Mutating a minibinder against UPF0311 protein AWL63_04665

An arginine stands out on this site, a long, positively charged side chain near a pair of glycines that have no side chains at all. It belongs to the target, the bacterial UPF0311 protein AWL63_04665, whose site is built from strands and nearby loops. The binder was a helical minibinder of 69 residues. Every complex here was modelled, and every outcome is a prediction from those models, not a measurement.

Target sequence: MTDSSVPTLDFVFSIRVAVSAPVETGLVDGHRRRCIPITGGSVDGPRLHGVVMPLGADWQTIDSDGVTELDARYAIMAHDGTIIEVRNRGVRVAAPEVSDRLARGEPVDPALYYFRTAPRFTVAAGPHDWLRRTLFVGAGLRRPDHVLISIYAVG

Starting binder: SEEAKEYLTKEERKDFRRRASDQKNALDKVLKSGFSEEAKELTKKNFKAFLKDLAEEEQELVEKKKKKQ

Predicted complex (target, then binder):
């Protein structure tokens, strides 16, 4: 007997998103805004292999209470040549002092922050179309020069 | 590697080779695109980083299996 009302999480692939130095865009309604350019990366896992294309950025809003809102837009070149557009929104939450360390690019123990995303993918019909038909959760690890995001399909 | 042959199954070794090949295929498609030479160099840099990470993952698996002996 199966209770299908409880969703599951199945790991499908990791994205390593390489980044360069943040560009501060200023205060907007009292919130610190910045843009982090995406310089490439890799995608690897049981359901998808490819590279992160060297375009796009993560647009962030950093609040004084330790909440950072993330809004990354970029693209993946899959191993078979399919281009997959990515919109990955999420939050990174930590104590304000820890959030400041993260913003400065300092290494931080992952136990000190919460980093979760809800990525969406846009792709043409074909072998990767399941990406359009599924919701996903991402679990992020922030490192000085890249972000590692483990992607889980919601079953 | 000789340790990989000794400690990893044929299927595990095939999986590492396929993952590297798939990354190379994706890289080659970006290199054939209209991106600037600078963007292509960044893509090559990230491919090399992936191969290094993959080799580390393979060795970690070898070390894990050594401990089970």
């Amino acid at each position: 007997m199966t209770d299908s009302s409880v969703p599951t999480l199945d790991f499908v692939f990791s994205i390593r998103v390489a980044v360069s130095a943040p560009v501060e865009t200023g205060l907007v309604d009292g919130h610190r805004r910045r843009c982090i350019p995406i310089t490439g990366g890799s995608v690897d896992g049981p359901r998808l292999h490819g590279v992160v294309m060297p375009l796009g950025a993560d647009w962030q809003t950093i609040d004084s209470d330790g909440v950072t809102e993330l809004d990354a837009r970029y693209a993946i070149m899959a191993h078979d040549g399919t281009i997959i557009e990515v919109r990955n929104r999420g939050v990174r939450v930590a104590a304000p002092e820890v959030s400041d360390r993260l913003a400065r690019g300092e290494p931080v123990d992952p136990a000190l922050y919460y980093f979760r995303t809800a990525p969406r993918f846009t792709v043409a019909a074909g072998p990767h179309d399941w990406l359009r038909r599924t919701l996903f959760v991402g679990a992020g690890l922030r490192r000085p020069d890249h972000v590692l995001i483990s992607i889980y399909a919601v079953g | 590697s000789e340790e990989a042959k000794e400690y990893l199954t044929k299927e595990e070794r095939k999986d590492f080779r396929r993952r590297a090949s798939d990354q190379k295929n994706a890289l080659d498609k970006v290199l054939k695109s209209g991106f600037s030479e600078e963007a292509k160099e960044l893509t090559k840099k990230n491919f090399k980083a992936f191969l290094k990470d993959l080799a580390e993952e393979e060795q970690e698996l070898v070390e894990k299996k050594k401990k089970k002996q």

The binder began with its second and third helices, and the loop between them, against the target. Each mutant was made from the best design so far, called the reference, and compared with it.

1. Q23L and N46I replaced two binder amides with hydrocarbon side chains. Q23, on helix 2, had hydrogen-bonded to the backbone of the target's V43 and G50. N46, on helix 3, had bonded to the backbone of target T39 and rested on G40 and G41. The mutant was far less likely to bind, by the model, and was dropped. It could not be placed reliably. Neither new side chain can hydrogen-bond, a plausible cause, though the pair left their separate costs unknown.

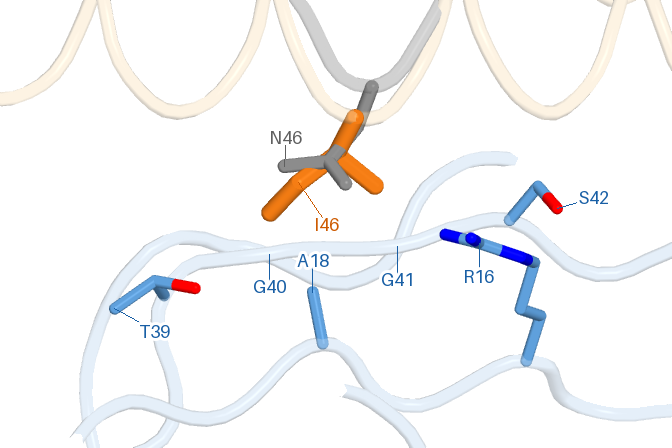
N46I overlaid on the reference pose near target R16, T39, G40 and G41, with the old side chain gray, the new one orange and target residues blue. Dashes in these pictures mark polar contacts in a single prediction; some don't hold up in repeat predictions, and the text doesn't count them.

2. K29L changed a helix 2 lysine that lay against the target's H79, D80 and G81, while N46E put an acid in place of the asparagine beside T39 and the glycine pair. This mutant was expected to be a stronger binder and became the reference. L29 met target M77, and E46 formed a salt bridge with target R16 while touching A18, G40 and G41. Both the hydrophobic contact and the charge pair looked useful, but neither could be credited alone.

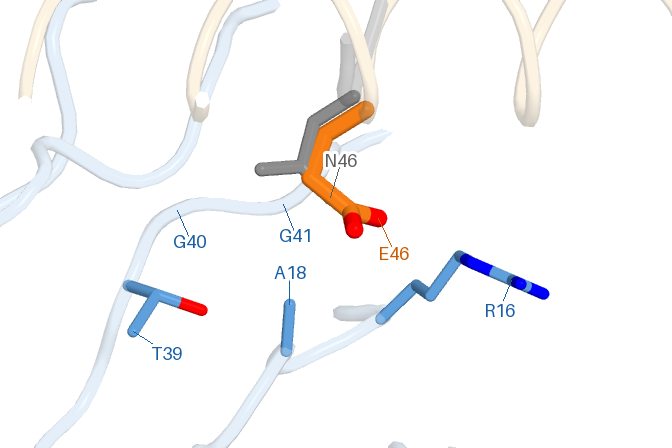
N46E with target R16, A18, T39, G40 and G41.

3. L29I exchanged the leucine touching target M77 for its isomer. The model rated the mutant about equally likely to bind, so leucine stayed. I29 reached the same methionine, suggesting that this spot accepted either shape of hydrophobic side chain.

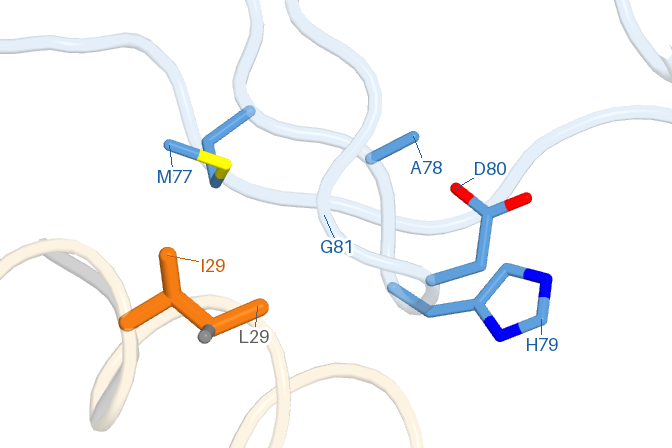
L29I beside target M77 and residues A78 to G81.

4. F50H altered the helix 3 phenylalanine that covered the target's S42 and D44. A much weaker binder was predicted, and F50 was kept. No dependable pose emerged. Histidine is smaller and more polar, so it probably could not replace the broad nonpolar face of phenylalanine, even over polar target residues.

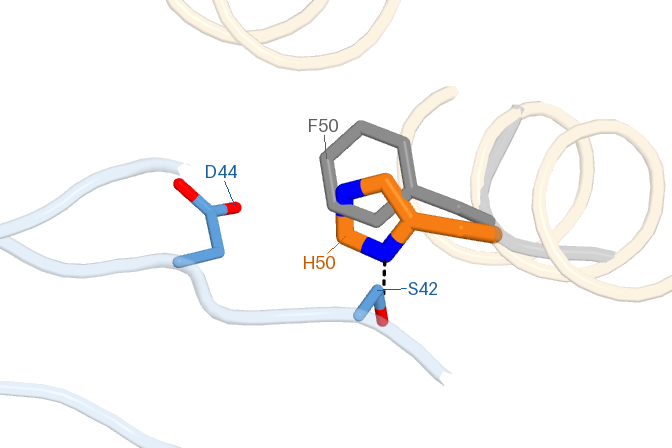
F50H with target S42 and D44.

5. Q23R put arginine in place of the glutamine bonded to the backbone of target V43 and G50. The model judged the mutant far less likely to bind, and it was discarded with its placement unresolved. Glutamine's amide can both donate and accept hydrogen bonds, whereas the longer arginine side chain only donates them. This stretch of backbone may have needed both the amide and its particular reach.

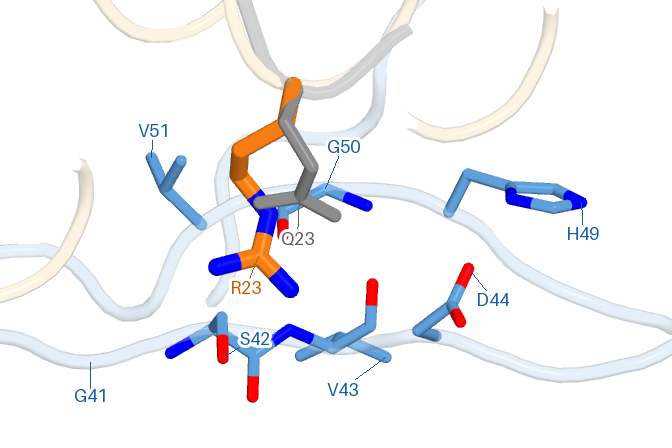
Q23R overlaid on the reference pose among target S42, V43, D44, H49, G50 and V51.

6. R18A and R19N removed neighboring arginines from helix 2. R18 had hydrogen-bonded to the target's H49, and R19 had lain against target D44 in a salt bridge. The result was expected to be a far weaker binder, and both arginines stayed. A18 on the binder made no lasting contact, while N19 hydrogen-bonded to D44 and touched H49. A neutral bond may have been a poor substitute for the charge pair, although losing R18 could also have mattered.

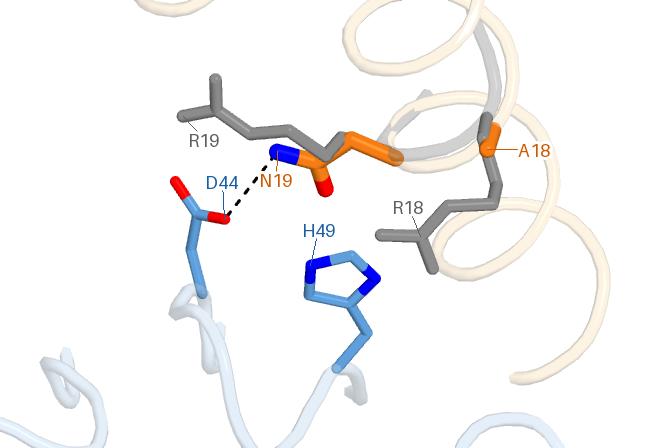
R19N and R18A with target D44 and H49.

7. F35H changed the phenylalanine in the binder's loop, which sat on the target's M53, P54 and L55. Binding became much less likely, by the model, and the mutation was rejected. H35 only grazed M53, and the contact with P54 on helix 3 passed from binder A39 to L42. These three target residues form a nonpolar patch, which presumably suited phenylalanine better than a polar ring.

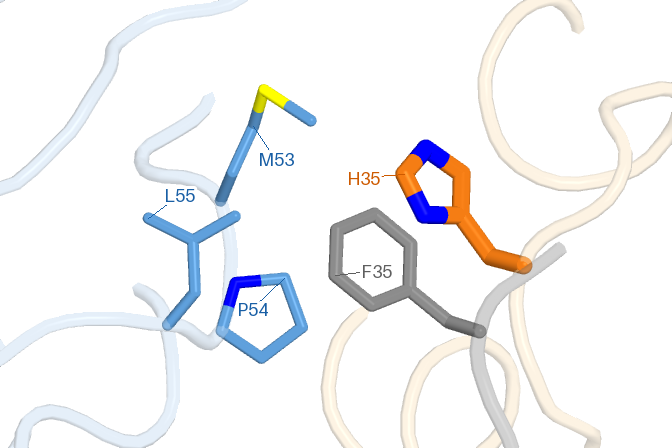
F35H beside target M53, P54 and L55.

8. A49R lengthened a helix 3 alanine that had scarcely reached target R16. The mutant was predicted to be a stronger binder and took over as the reference. R49 formed a salt bridge with the target's D145 and lay against R16, bringing two positive charges close together. Arginines can stack their flat ends, particularly with acids nearby, so the new bridge and packing may have outweighed the repulsion.

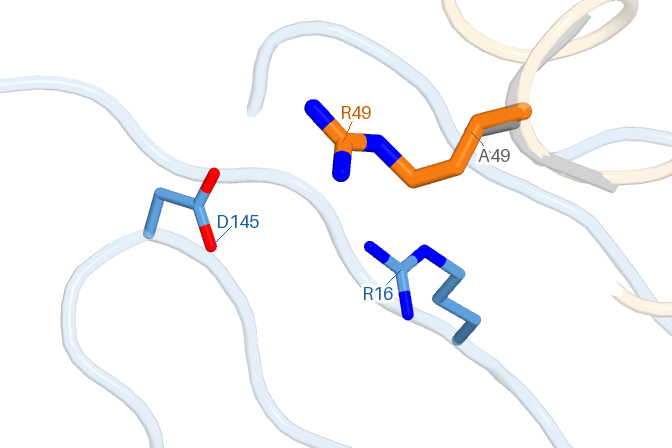
A49R with target R16 and D145.

9. R19H and F50K changed two binder residues that met target D44: the arginine paired with it and the phenylalanine covering it and S42. By the model, this mutant was far less likely to bind, and it went no further. There was no trustworthy pose to inspect. Lysine might in principle have paired with D44, but the design had given up both an established salt bridge and an aromatic surface, and either loss could have been responsible.

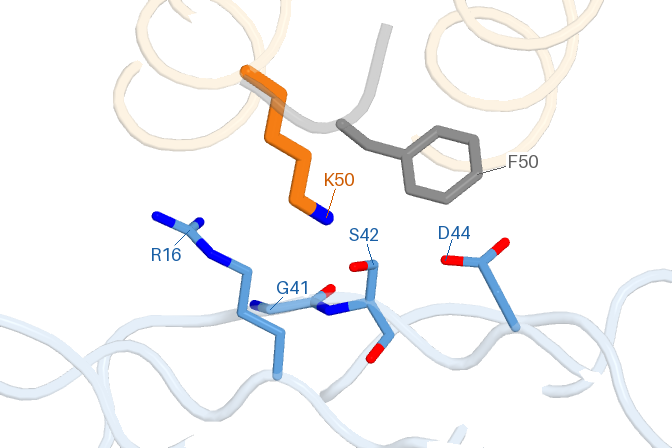
F50K near target R16, G41, S42 and D44.

10. L42I rearranged the helix 3 side chain resting on the target's T39. A weaker binder was expected, so the reference stood. I42 still touched T39, but binder E46 lost its contact with target G40. Isoleucine branches right next to the backbone, which may have nudged this part of the helix out of place.

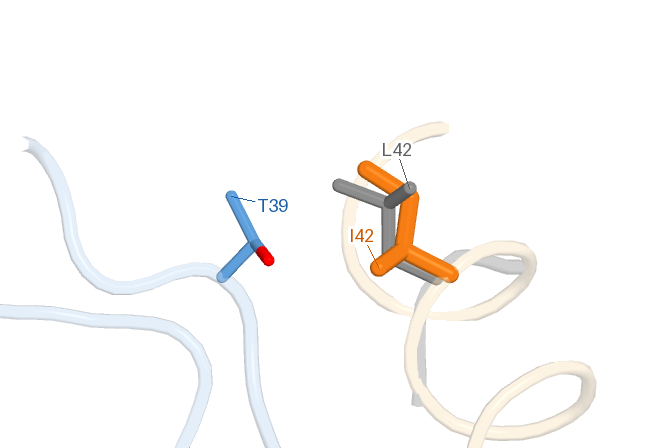
L42I with target T39.

11. R49K kept the positive charge of the arginine that bridged to target D145 and lay against R16. The model found the mutant less likely to bind, and arginine was retained. K49 still paired with D145 but no longer packed against R16. That suggested the flat end of arginine supplied something beyond charge.

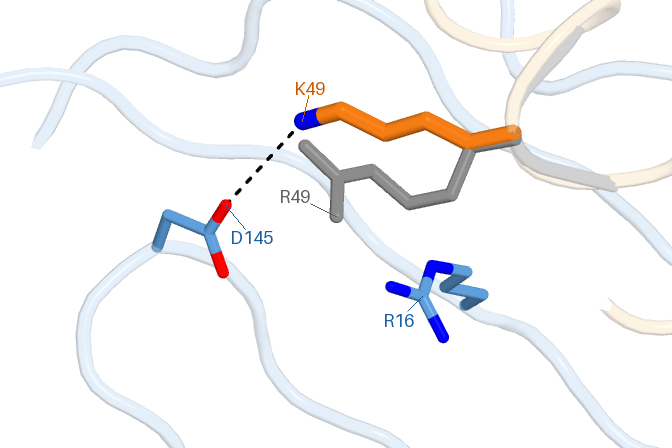
R49K with target R16 and D145.

12. Q23N shortened the glutamine bonded to the backbone of target V43 and G50, and R49A removed the arginine that met D145 and R16. Together they were expected to give a weaker binder, and neither was adopted. N23 only brushed the surrounding target residues, without the backbone bonds, and binder D22 lost its hydrogen bond to target H49. A49 hardly reached R16. Asparagine appeared too short, but undoing the earlier gain at position 49 might alone have explained the decline.

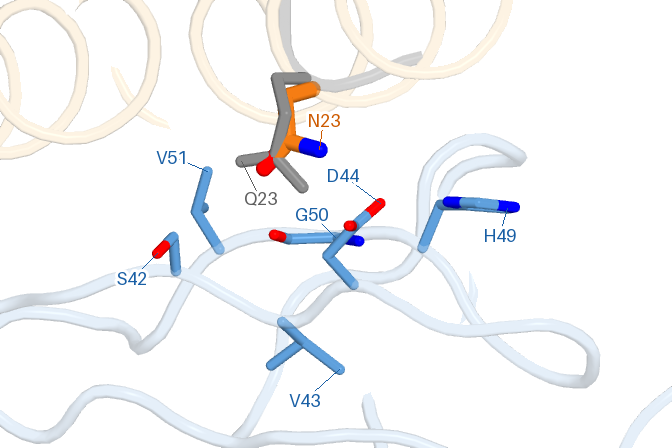
Q23N among target S42, V43, D44, H49, G50 and V51.

13. D22E added a carbon to the helix 2 aspartate that hydrogen-bonded to the target's H49 and nestled against H49 and H79. This made binding less likely, by the model, and aspartate stayed. E22 made the same contacts, so they did not explain the difference. The longer, more flexible side chain may have been costlier to hold still.

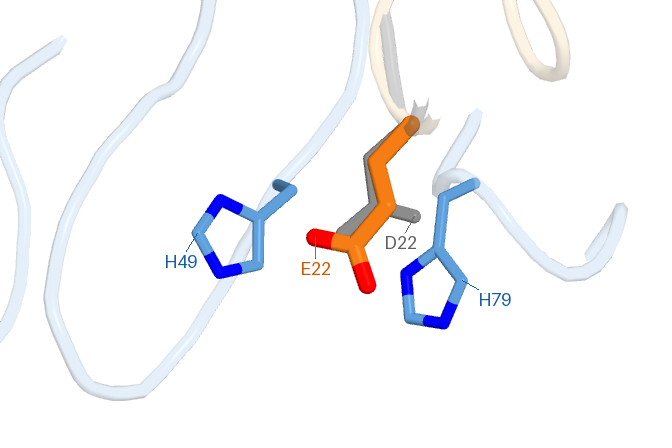
D22E with target H49 and H79.

14. R19L substituted leucine for the arginine paired with target D44. The mutant was expected to be a weaker binder and was set aside. It took up a different pose, with L19 against the target's V23 and C35. Losing the salt bridge may have freed the binder to settle where leucine could find nonpolar partners.

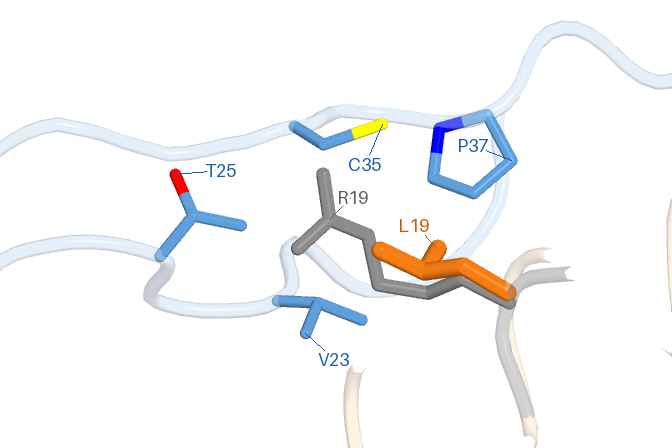
R19L near target V23, T25, C35 and P37, with the earlier binder overlaid on the mutant's pose.

15. R19H and T43M changed the binder's partner for target D44 and a helix 3 threonine that only skimmed target P54. The model made this pair much less likely to bind, leaving the reference unchanged. The pose shifted, M43 reached target M53, and H19 had no consistent partner. The lost salt bridge was a reasonable suspect, given the other mutants at position 19, but the effect of T43M was not isolated.

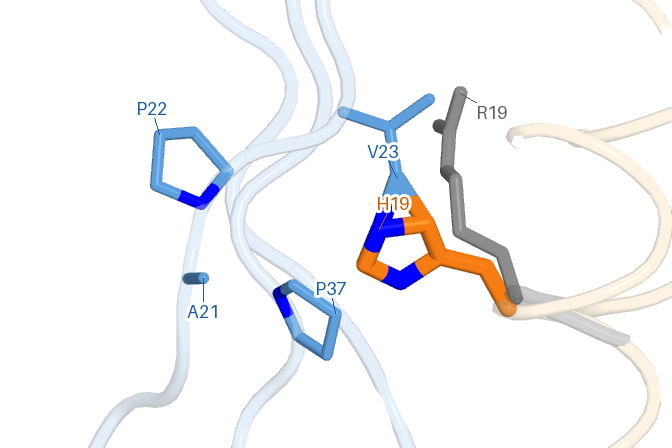
R19H near target A21, P22, V23 and P37, with the earlier binder overlaid on the mutant's pose.

16. E46K reversed the charge of the glutamate that paired with target R16 and touched A18, G40 and G41. A far weaker binder was predicted, and E46 remained. The model could not settle on a pose. In the reference arrangement, lysine would have faced target R16 with binder R49 close by, probably replacing an attraction with a crowd of positive charges.

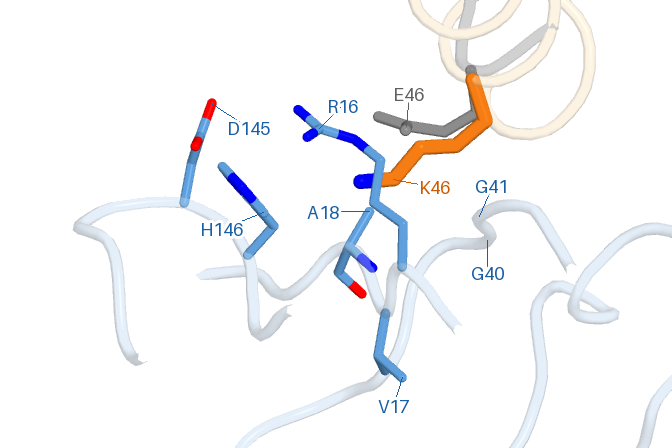
E46K overlaid on the reference pose near target R16, A18, G40, G41 and D145.

17. A26N and T43Y enlarged two small binder residues. A26, on helix 2, had fitted against the target's G50, V51 and M77, while T43 had made only glancing contact with P54. The mutant was far less likely to bind, by the model, and was abandoned. Its position on the target was uncertain. Asparagine may have been too large and polar for the space under A26, or tyrosine too bulky near P54.

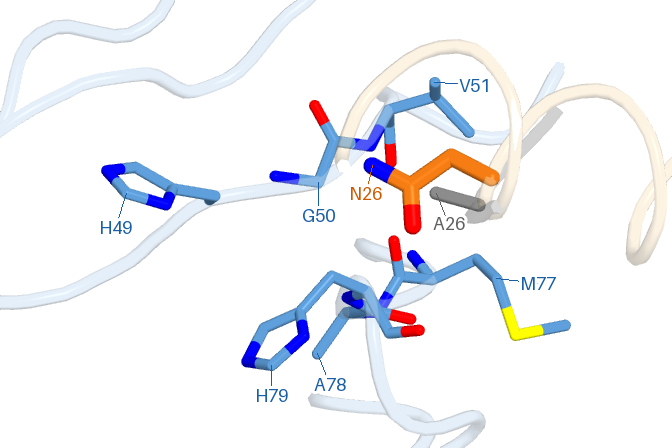
A26N overlaid on the reference pose near target H49, G50, V51, M77 and H79.

18. D22I put a hydrophobic side chain where aspartate had bonded to target H49 and touched H79. The mutant was expected to be a much weaker binder and was not kept. I22 still met both histidines but could not hydrogen-bond, and binder R19 lost its packing against target D44. The histidines seemed to prefer a short, polar partner.

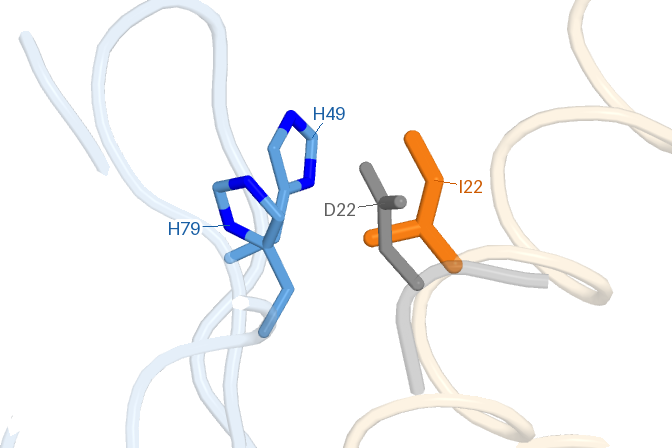
D22I with target H49 and H79.

19. L42N replaced the leucine on target T39 with a polar amide. The model rated this mutant more likely to bind, and it became the reference. N42 still touched T39, and binder V30 gained a contact with target P54. Asparagine, like leucine and unlike isoleucine, is unbranched at its first side-chain carbon, and its smaller size may have let the helices settle closer. No new hydrogen bond appeared to account for the gain.

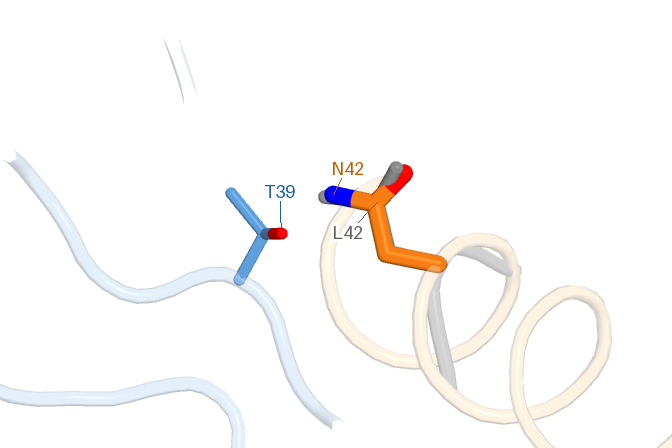
L42N with target T39.

The best design was mutant 19, carrying K29L, N46E, A49R and L42N. It was expected to be a far stronger binder than the starting design, and its interface was modelled with confidence.

Final binder: SEEAKEYLTKEERKDFRRRASDQKNALDLVLKSGFSEEAKENTKKEFKRFLKDLAEEEQELVEKKKKKQ

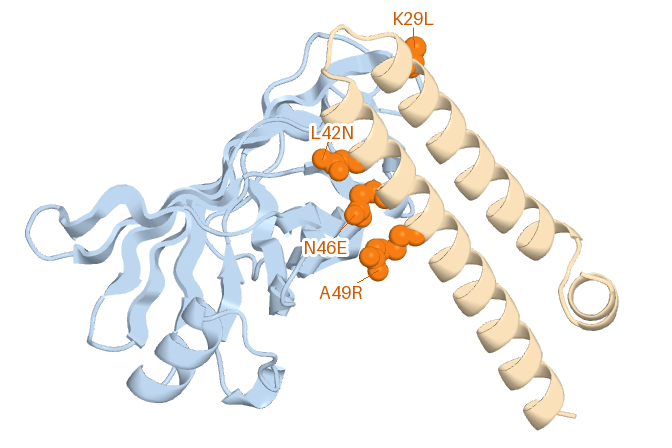
The whole final complex, with the target pale blue, the binder pale orange and the side chains that differ from the start as orange spheres.

For this target, the predictions favor close-fitting polar side chains on binder helix 2: arginine at 19 for target D44, aspartate at 22 for H49 and H79, and glutamine at 23 for the backbone of V43 and G50. Further along, they favor nonpolar ones, with leucine or isoleucine at 29 beside target M77 and phenylalanine at 35 over M53, P54 and L55. The binder's A26 and V30 also lined this surface, though neither was tested alone.

On helix 3, the predictions favor asparagine at 42 against target T39, glutamate at 46 for R16, arginine at 49 for both D145 and R16, and phenylalanine at 50 over S42 and D44. They argue against a positive charge at 46, histidine in place of either phenylalanine, a hydrophobic residue at 19 or 22, and arginine at 23. Even conservative swaps call for care, since D22E, L42I and R49K each kept a main contact and were still expected to give weaker binders.